Target, an SRPBCC domain-containing protein from Actinomycetes (possibly one domain of it): MTDTERPTGTRRRFSIVRHLDAPRELVFRAWTDPAQLHWFAGVAPSAEHPSTVDLRIGGAWRVFLVEQNDEARSYVTGGVYREIVEPSRLVFSWGAVGGWPPIDPEDPDGLDRVPIVTIELEAIGDTTRLRLHFGFAESVPDARVREWYALGVEPGMNATIDRLAPHLARA
Starting binder, a 72-residue minibinder: DDEDEAIEEFIKALKALMKALKKAKKNGEDTKPVKDAFDRAREEAREDSAISKETVDELGNIFWFFFFYALQ

The two are predicted to dock like this:
Amino acid sequence: MTDTERPTGTRRRFSIVRHLDAPRELVFRAWTDPAQLHWFAGVAPSAEHPSTVDLRIGGAWRVFLVEQNDEARSYVTGGVYREIVEPSRLVFSWGAVGGWPPIDPEDPDGLDRVPIVTIELEAIGDTTRLRLHFGFAESVPDARVREWYALGVEPGMNATIDRLAPHLARA
Amino acid sequence: DDEDEAIEEFIKALKALMKALKKAKKNGEDTKPVKDAFDRAREEAREDSAISKETVDELGNIFWFFFFYALQ
Repeated sequence: MTDTERPTGTRRRFSIVRHLDAPRELVFRAWTDPAQLHWFAGVAPSAEHPSTVDLRIGGAWRVFLVEQNDEARSYVTGGVYREIVEPSRLVFSWGAVGGWPPIDPEDPDGLDRVPIVTIELEAIGDTTRLRLHFGFAESVPDARVREWYALGVEPGMNATIDRLAPHLARA
Repeated sequence: DDEDEAIEEFIKALKALMKALKKAKKNGEDTKPVKDAFDRAREEAREDSAISKETVDELGNIFWFFFFYALQ
């Protein structure tokens, strides 16, 4: 399977596949329950800065990332939902208004300037096959896409997704 | 051009920090020196007129998210 979508050879998307020993309803909730979203960022939950979810098309999920003892390293990350088919599919632009990756609410194409993440959950008996697709809209220049890869987006997302199974085992 | 060169130079610095961080974590060492080095590299890049502060912060946040949060 080729990872390249353009004649120039710049790879603009990748996929991650995992088998999760949990029903897909629990996996879906791990992505959509504000009390659980800390697994995504690898941080402990914060009562002072709780995560939020507005689970509708155009709604946002938001996670506050604070480095202990250094507020200058804090920021919001999150996503804006593009598709929701509970319990089998989520699509969101990975970004946040006033956060990172930056979404400019005045830009009509702002949701297409940040990465787009697709989550597909297939039931395999009482377990789940997760497929995550990470990609960029055509409007994101190849040079910007290459920067994400150079800074480790693929191994970083793989490491992120590897936190999901331990999280589900504790839930 | 000059912006592309500045971006490339900053990314090289971040990749070196990525290697240092992975080594520190593998060896059970304190990661604060790597965090401090990241702060210095970011501020040096923000002072470079060839690259905008916004671009430096965007790239730095890709690194920070994936190497301090995702790989912990």

The site on the target combined a greasy patch with a charged rim. W94, W100, W148, L151, V153 and M157 offered apolar surface, while E67, R73, E147 and R163 supplied charge. In the starting design, helix 3 of the binder covered most of the patch, with I62, F65 and F66 at its centre. Helix 1 lay along the target's E147 and L151, and helix 2 placed K35 and D39 near E67 and R73. Every structure and binding effect described here was computed; none was measured in a laboratory. Each trial started from the best design so far.

## Trial 1: F66Y

F66, on helix 3, packed against the target's W94, W148, V153, G156 and M157. The edit kept the aromatic ring and added a hydroxyl. It came out far behind the starting design in the prediction, and the starting design was kept. The model gave no reliable placement for the variant, so its contacts could not be read. A likely reason is that the added polar group suited this mostly apolar pocket poorly.

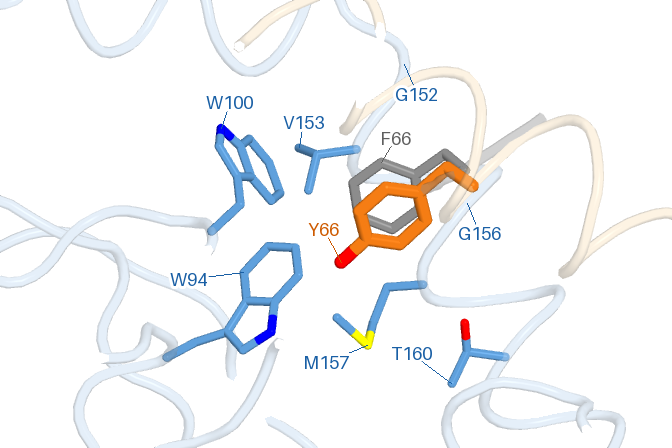
F66Y, drawn with target residues W94, W100, V153, G156 and M157; the old side chain is gray, the new one orange and the target's residues blue. In every panel, a dashed line is a polar contact in that particular model; the discussion ignores those that don't recur across predictions.

## Trial 2: I7P/I11Y

Both positions lie on helix 1. I7 packed on the target's E147, and I11 on E147 and L151. Together the edits were predicted to be severely damaging, and the best design so far was unchanged. No trustworthy pose emerged. Proline is a poor fit within a helix, which may have contributed, but the trial could not separate it from the larger, more polar tyrosine.

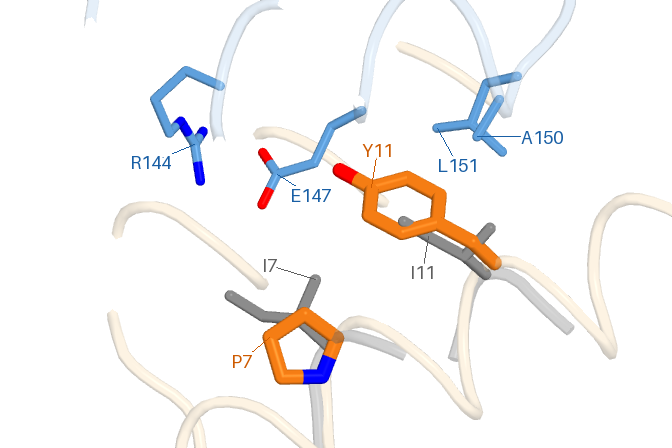
I7P/I11Y, laid onto the earlier design's pose, with target residues E147, A150 and L151.

## Trial 3: I62M

I62, on helix 3, packed on the target's W100, W148 and L151. Methionine is also apolar, but longer and unbranched. Predicted affinity was lower, and isoleucine stayed. M62 touched the same three residues, so its own contacts do not explain the drop. Elsewhere, I11 lost its packing on E147, while F66 gained W100 and lost M157.

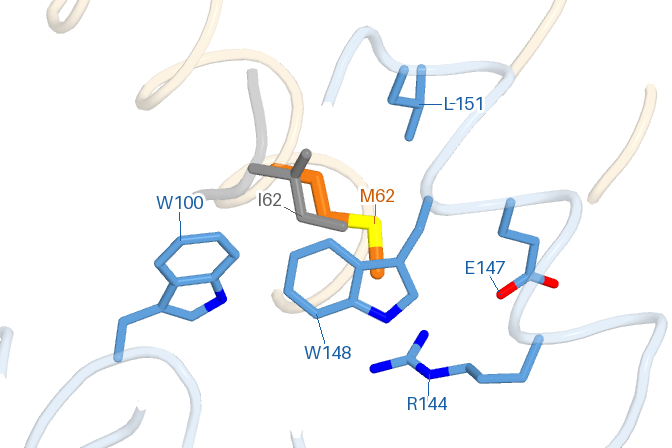
I62M, with target residues W100, W148 and L151.

## Trial 4: A70V

Near the end of helix 3, A70 made a backbone H-bond to the target's R163. Valine enlarged the side chain. The variant came out behind in the prediction and was not carried forward. The backbone of V70 still bonded to R163 and now also to T160, yet I11 no longer packed on E147, nor E58 on P102, nor L71 on A159. The extra bulk may have shifted the helix slightly at the cost of those contacts.

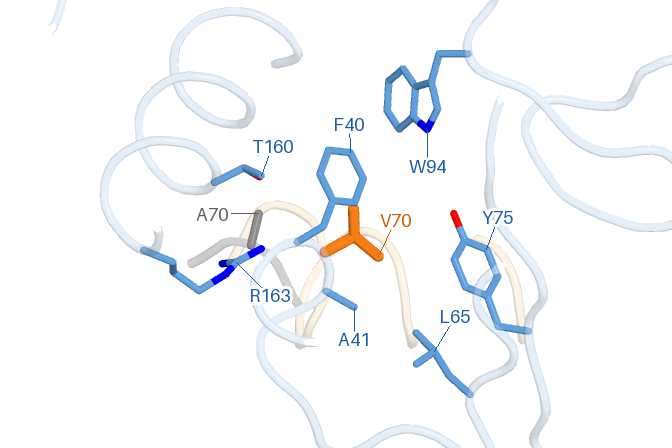
A70V, with target residues F40, T160 and R163.

## Trial 5: D39N/F67I

D39, on helix 2, formed a salt bridge with the target's R73, although it also sat near the like-charged D70. F67, on helix 3, only grazed L151 and G152. The pair was predicted to be strongly damaging, leaving the starting design in place. The new contacts could not be modelled with confidence. Asparagine carries no charge to pair with R73, a plausible part of the loss, but F67I was never tested apart from it.

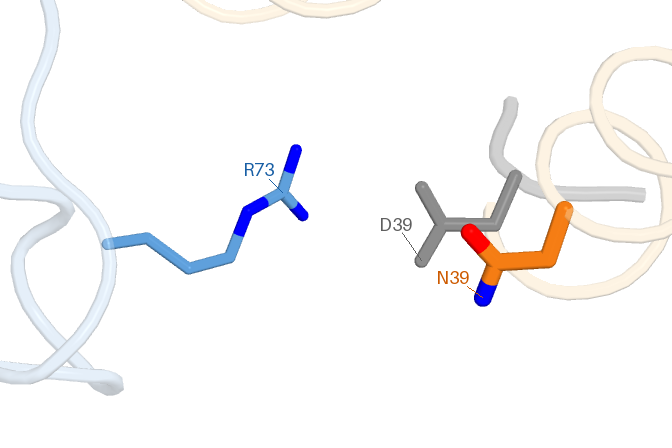
D39N, with target residue R73.

## Trial 6: I62G/F65L

Two neighbours on helix 3 changed together. I62 packed on the target's W100, W148 and L151; F65 packed on F40, A41, L65, W94 and W100. Predicted affinity fell a long way, and neither edit was kept. Again no dependable pose was available. Both edits removed apolar bulk from the centre of the interface, which probably weakened it, though their shares are unknown.

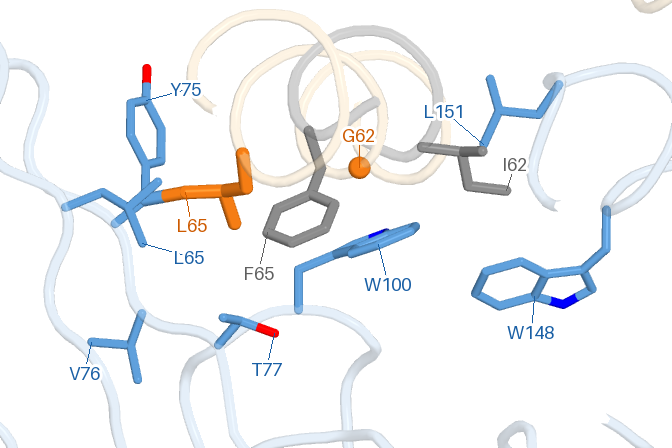
I62G/F65L, with target residues L65, W100, W148 and L151.

## Trial 7: T31K

T31, near the start of helix 2, had no steady contact with the target. Lysine brought a long, positively charged side chain. This edit came out ahead in the prediction and was carried forward. K31 touched nothing on the target either. Elsewhere, K35 gained packing on E67 and the backbone of E58 an H-bond to W100, while W64 lost R73, F66 lost W148 and A70 lost its backbone H-bond. The contacts give no clear reason for the gain.

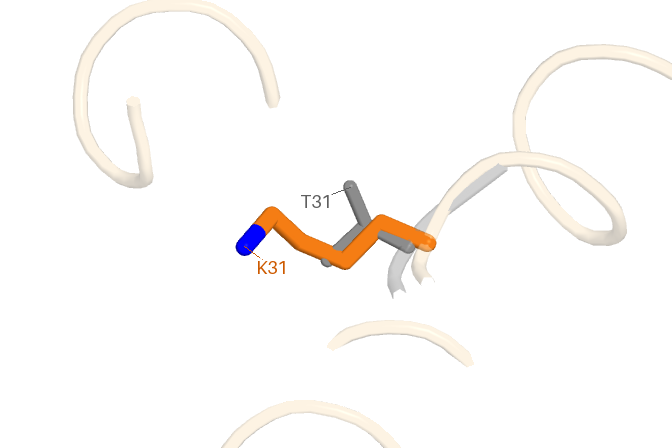
T31K, with no target residue close enough to be drawn.

## Trial 8: K35F/A50D

On helix 2, K35 packed on and formed a salt bridge with the target's E67, with the like-charged R73 nearby. A50, in a loop, had no steady contact. The pair was predicted to be tolerated, roughly level with the T31K design, which remained the best design so far. F35 merely skimmed Q68 and D50 touched nothing, but the binder's R42 now formed a salt bridge with E67, and D39 an H-bond to Q68. That replacement charge pair may have offset the loss of K35.

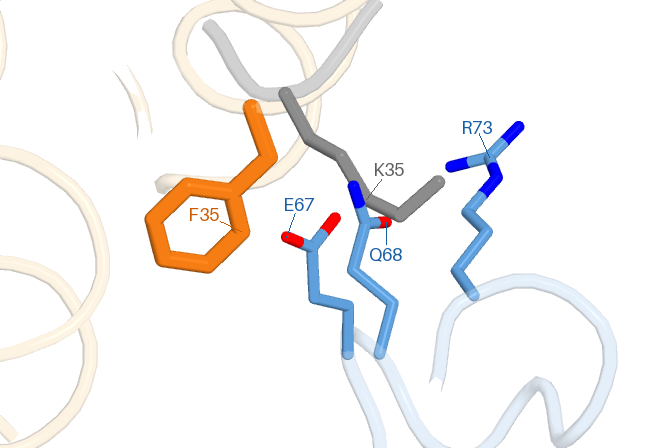
K35F, with target residues E67, Q68 and R73.

## Trial 9: I11A/A70Y

I11 packed on the target's E147 and L151, while A70 lay just within reach of R163. One edit shrank a side chain and the other greatly enlarged one. The variant fell far behind in the prediction, and the T31K design stood. Its contacts could not be assigned reliably. Lost apolar contact at 11 and excess bulk at 70 are both possible causes, and the trial does not separate them.

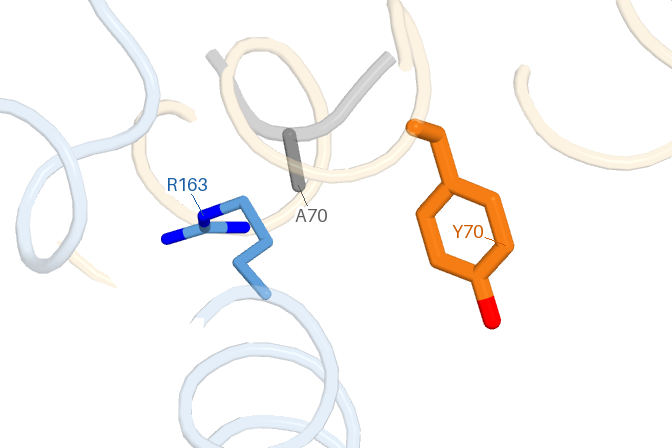
A70Y, laid onto the earlier design's pose, with target residue R163.

## Trial 10: A70I

The same alanine, still only brushing the target's R163, was now changed alone to isoleucine. The edit was predicted to be highly damaging and was dropped. The modelled complex was too uncertain to show what I70 touched. As with valine, the larger side chain may have fitted poorly here.

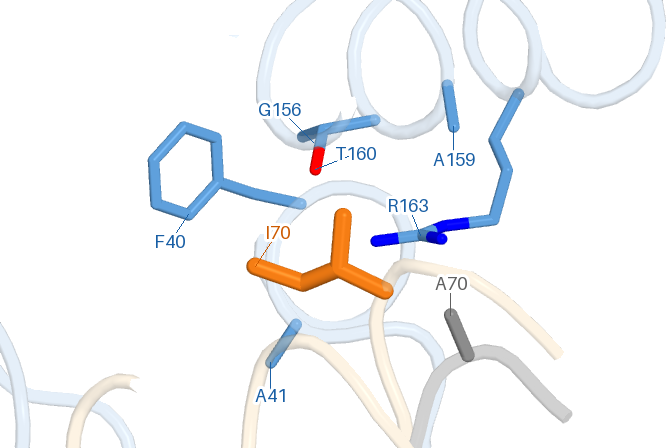
A70I, laid onto the earlier design's pose, with target residues F40, G156, T160 and R163.

## Trial 11: K15Q/Q72N

K15, on helix 1, packed on the target's A150. Q72, at the binder's end, was marginally in touch with Q68. Predicted affinity was higher for the pair, and both edits joined T31K in the best design so far. The Q15 side chain made an H-bond to the backbone of A150, whereas N72 had no steady contact. The new H-bond is a reasonable source of the gain, though Q72N was not tested separately.

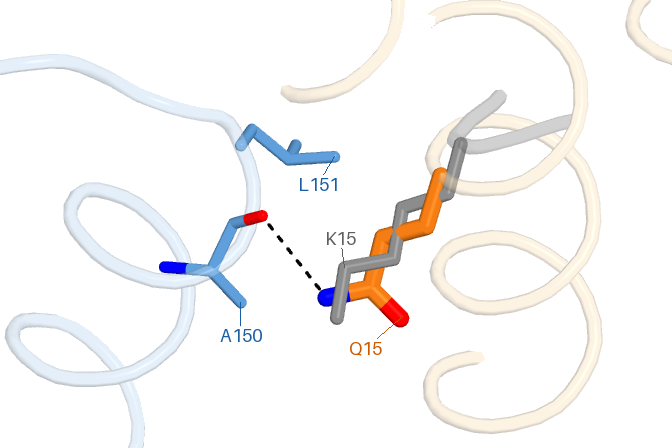
K15Q, with target residues A150 and L151.

## Trial 12: A70I

The earlier isoleucine edit was repeated in the improved design, where A70 again sat at the margin of the target's R163. It came out behind in the prediction, and alanine was retained. This time the pose was readable. I70 packed on G156 and R163, with a backbone H-bond to R163, so the loss did not come from a lack of contact at position 70. Elsewhere, I7 lost E147, I11 lost L151 and E58 its backbone H-bond to W100, perhaps because the helix had to accommodate the extra bulk.

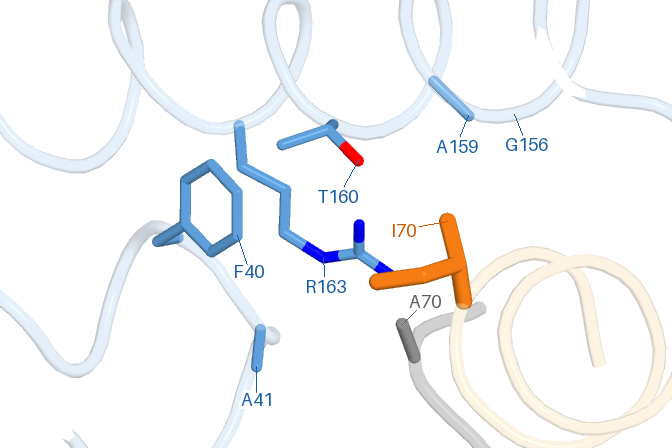
A70I in the later design, with target residues G156, A159, T160 and R163.

## Trial 13: Y69F

Y69, on helix 3, packed on the target's V43, L65 and E67. Phenylalanine kept the ring but removed the hydroxyl. The edit was predicted to be damaging, so tyrosine remained. F69 packed on A41, L65, V66 and E67, while E58 lost its backbone H-bond to W100, I7 its contact with E147 and F65 its contact with A41. Losing a polar group at this mixed surface may have mattered, although Y69 had shown no H-bond to the target.

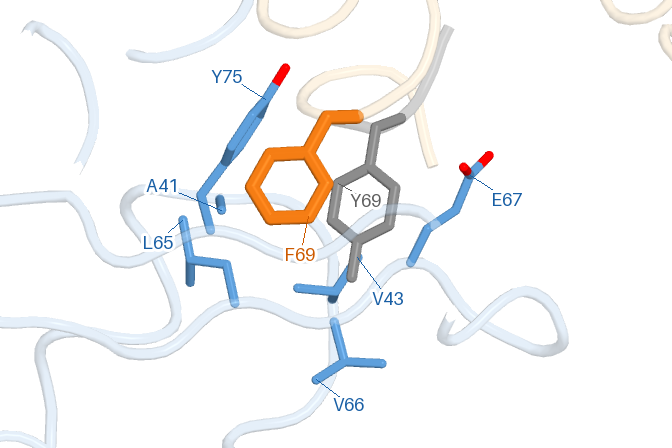
Y69F, with target residues A41, V43, L65 and E67.

## Trial 14: N61G/W64E

Both edits fell on helix 3, where N61 packed on the target's W100 and W64 on R73. The variant came out ahead in the prediction, and both edits were carried forward. E64 formed a salt bridge with R73 and packed on Y75, while G61 had only slight contact with Y75 and W100. T55 gained an H-bond to R144, and E58 a salt bridge with R144 and an H-bond to W148. Placing a negative charge beside R73 probably helped, but the role of N61G was not isolated.

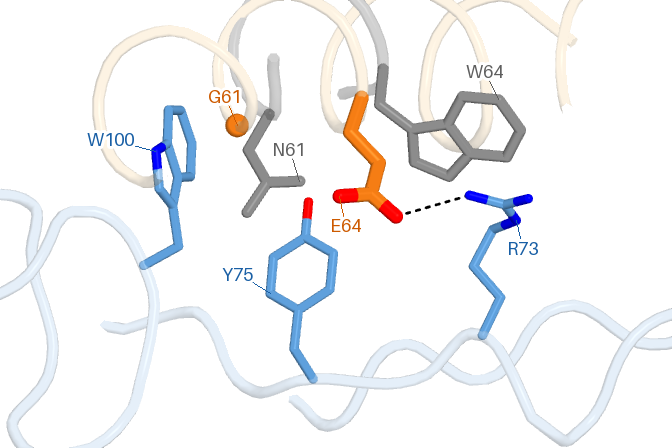
N61G/W64E, with target residues R73, Y75 and W100.

## Trial 15: D1S/Y69Q

D1, in the loop at the binder's start, had no steady contact. Y69 packed on the target's L65, E67 and Y75. Predicted affinity was essentially unchanged, and the best design so far kept its original residues. S1 made no steady contact, while the Q69 side chain made an H-bond to the backbone of A41 and packed on that residue. This polar contact may have compensated for the lost ring.

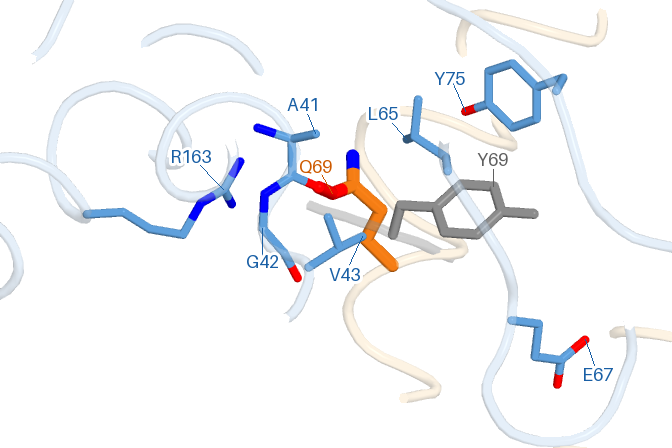
Y69Q, with target residues A41, L65, E67 and Y75.

## Trial 16: F65Y/F68I

F65 packed on the target's F40, A41, L65, W94 and W100, and F68 lay at the fringe of R73. The two edits were predicted to be tolerated, with no real gain or loss, and were not adopted. The Y65 side chain made an H-bond to the backbone of F40 and kept its packing on A41, L65, W94 and W100. I68 had no steady contact. Retaining an aromatic ring at 65 likely preserved most of the interface.

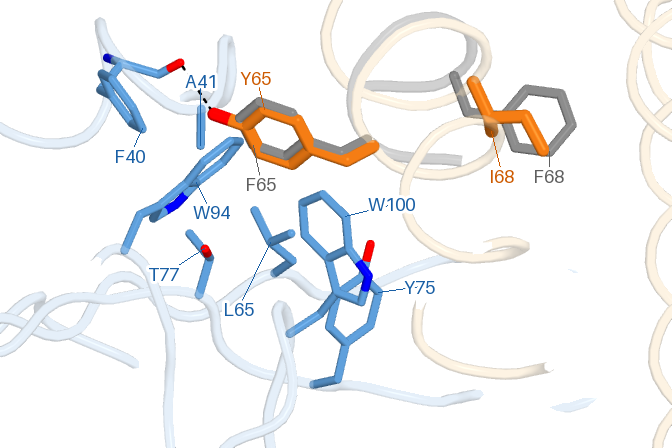
F65Y/F68I, with target residues F40, A41, L65, W94 and W100.

## The resulting design

The best design overall was the one from trial 14, carrying K15Q, T31K, N61G, W64E and Q72N. Its predicted affinity was far higher than that of the starting design.

Final binder: DDEDEAIEEFIKALQALMKALKKAKKNGEDKKPVKDAFDRAREEAREDSAISKETVDELGGIFEFFFFYALN

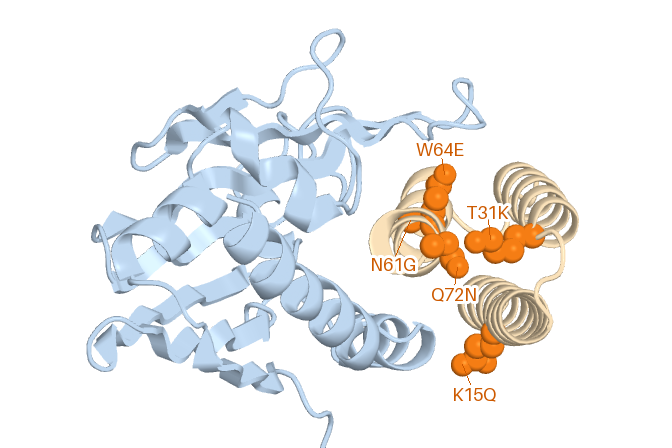
The whole final complex, with the target pale blue, the binder pale orange and the side chains that differ from the start shown as orange spheres.

## What this target wants from a binder

The predictions favor an apolar core on helix 3. Position 66 calls for phenylalanine: a hydroxyl there was costly among W94, V153 and M157. Position 62 favors isoleucine over methionine. Position 65 appears to need an aromatic ring, since tyrosine was tolerated alongside F68I, while leucine failed only in company with I62G.

Around that core, small size and polarity matter. Position 70 should stay alanine; valine and isoleucine each lowered predicted affinity on their own. Position 69 seems to want some polarity, as phenylalanine fell behind but glutamine, paired with D1S, held level. On helix 1, glutamine at 15 can reach the backbone of A150, and apolar residues at 7 and 11 suit E147 and L151, though no trial isolated any of these three.

At the rim, charge should oppose charge. Acids at 39 and 64 face R73, and E58 can pair with R144, although the edits at 39 and 64 were each tested with a partner. Lysine at 35 matches E67 but looks replaceable, and lysine at 31 helped without a visible contact. The predictions advise against added bulk at 70, a hydroxyl at 66 and trimming the apolar centre.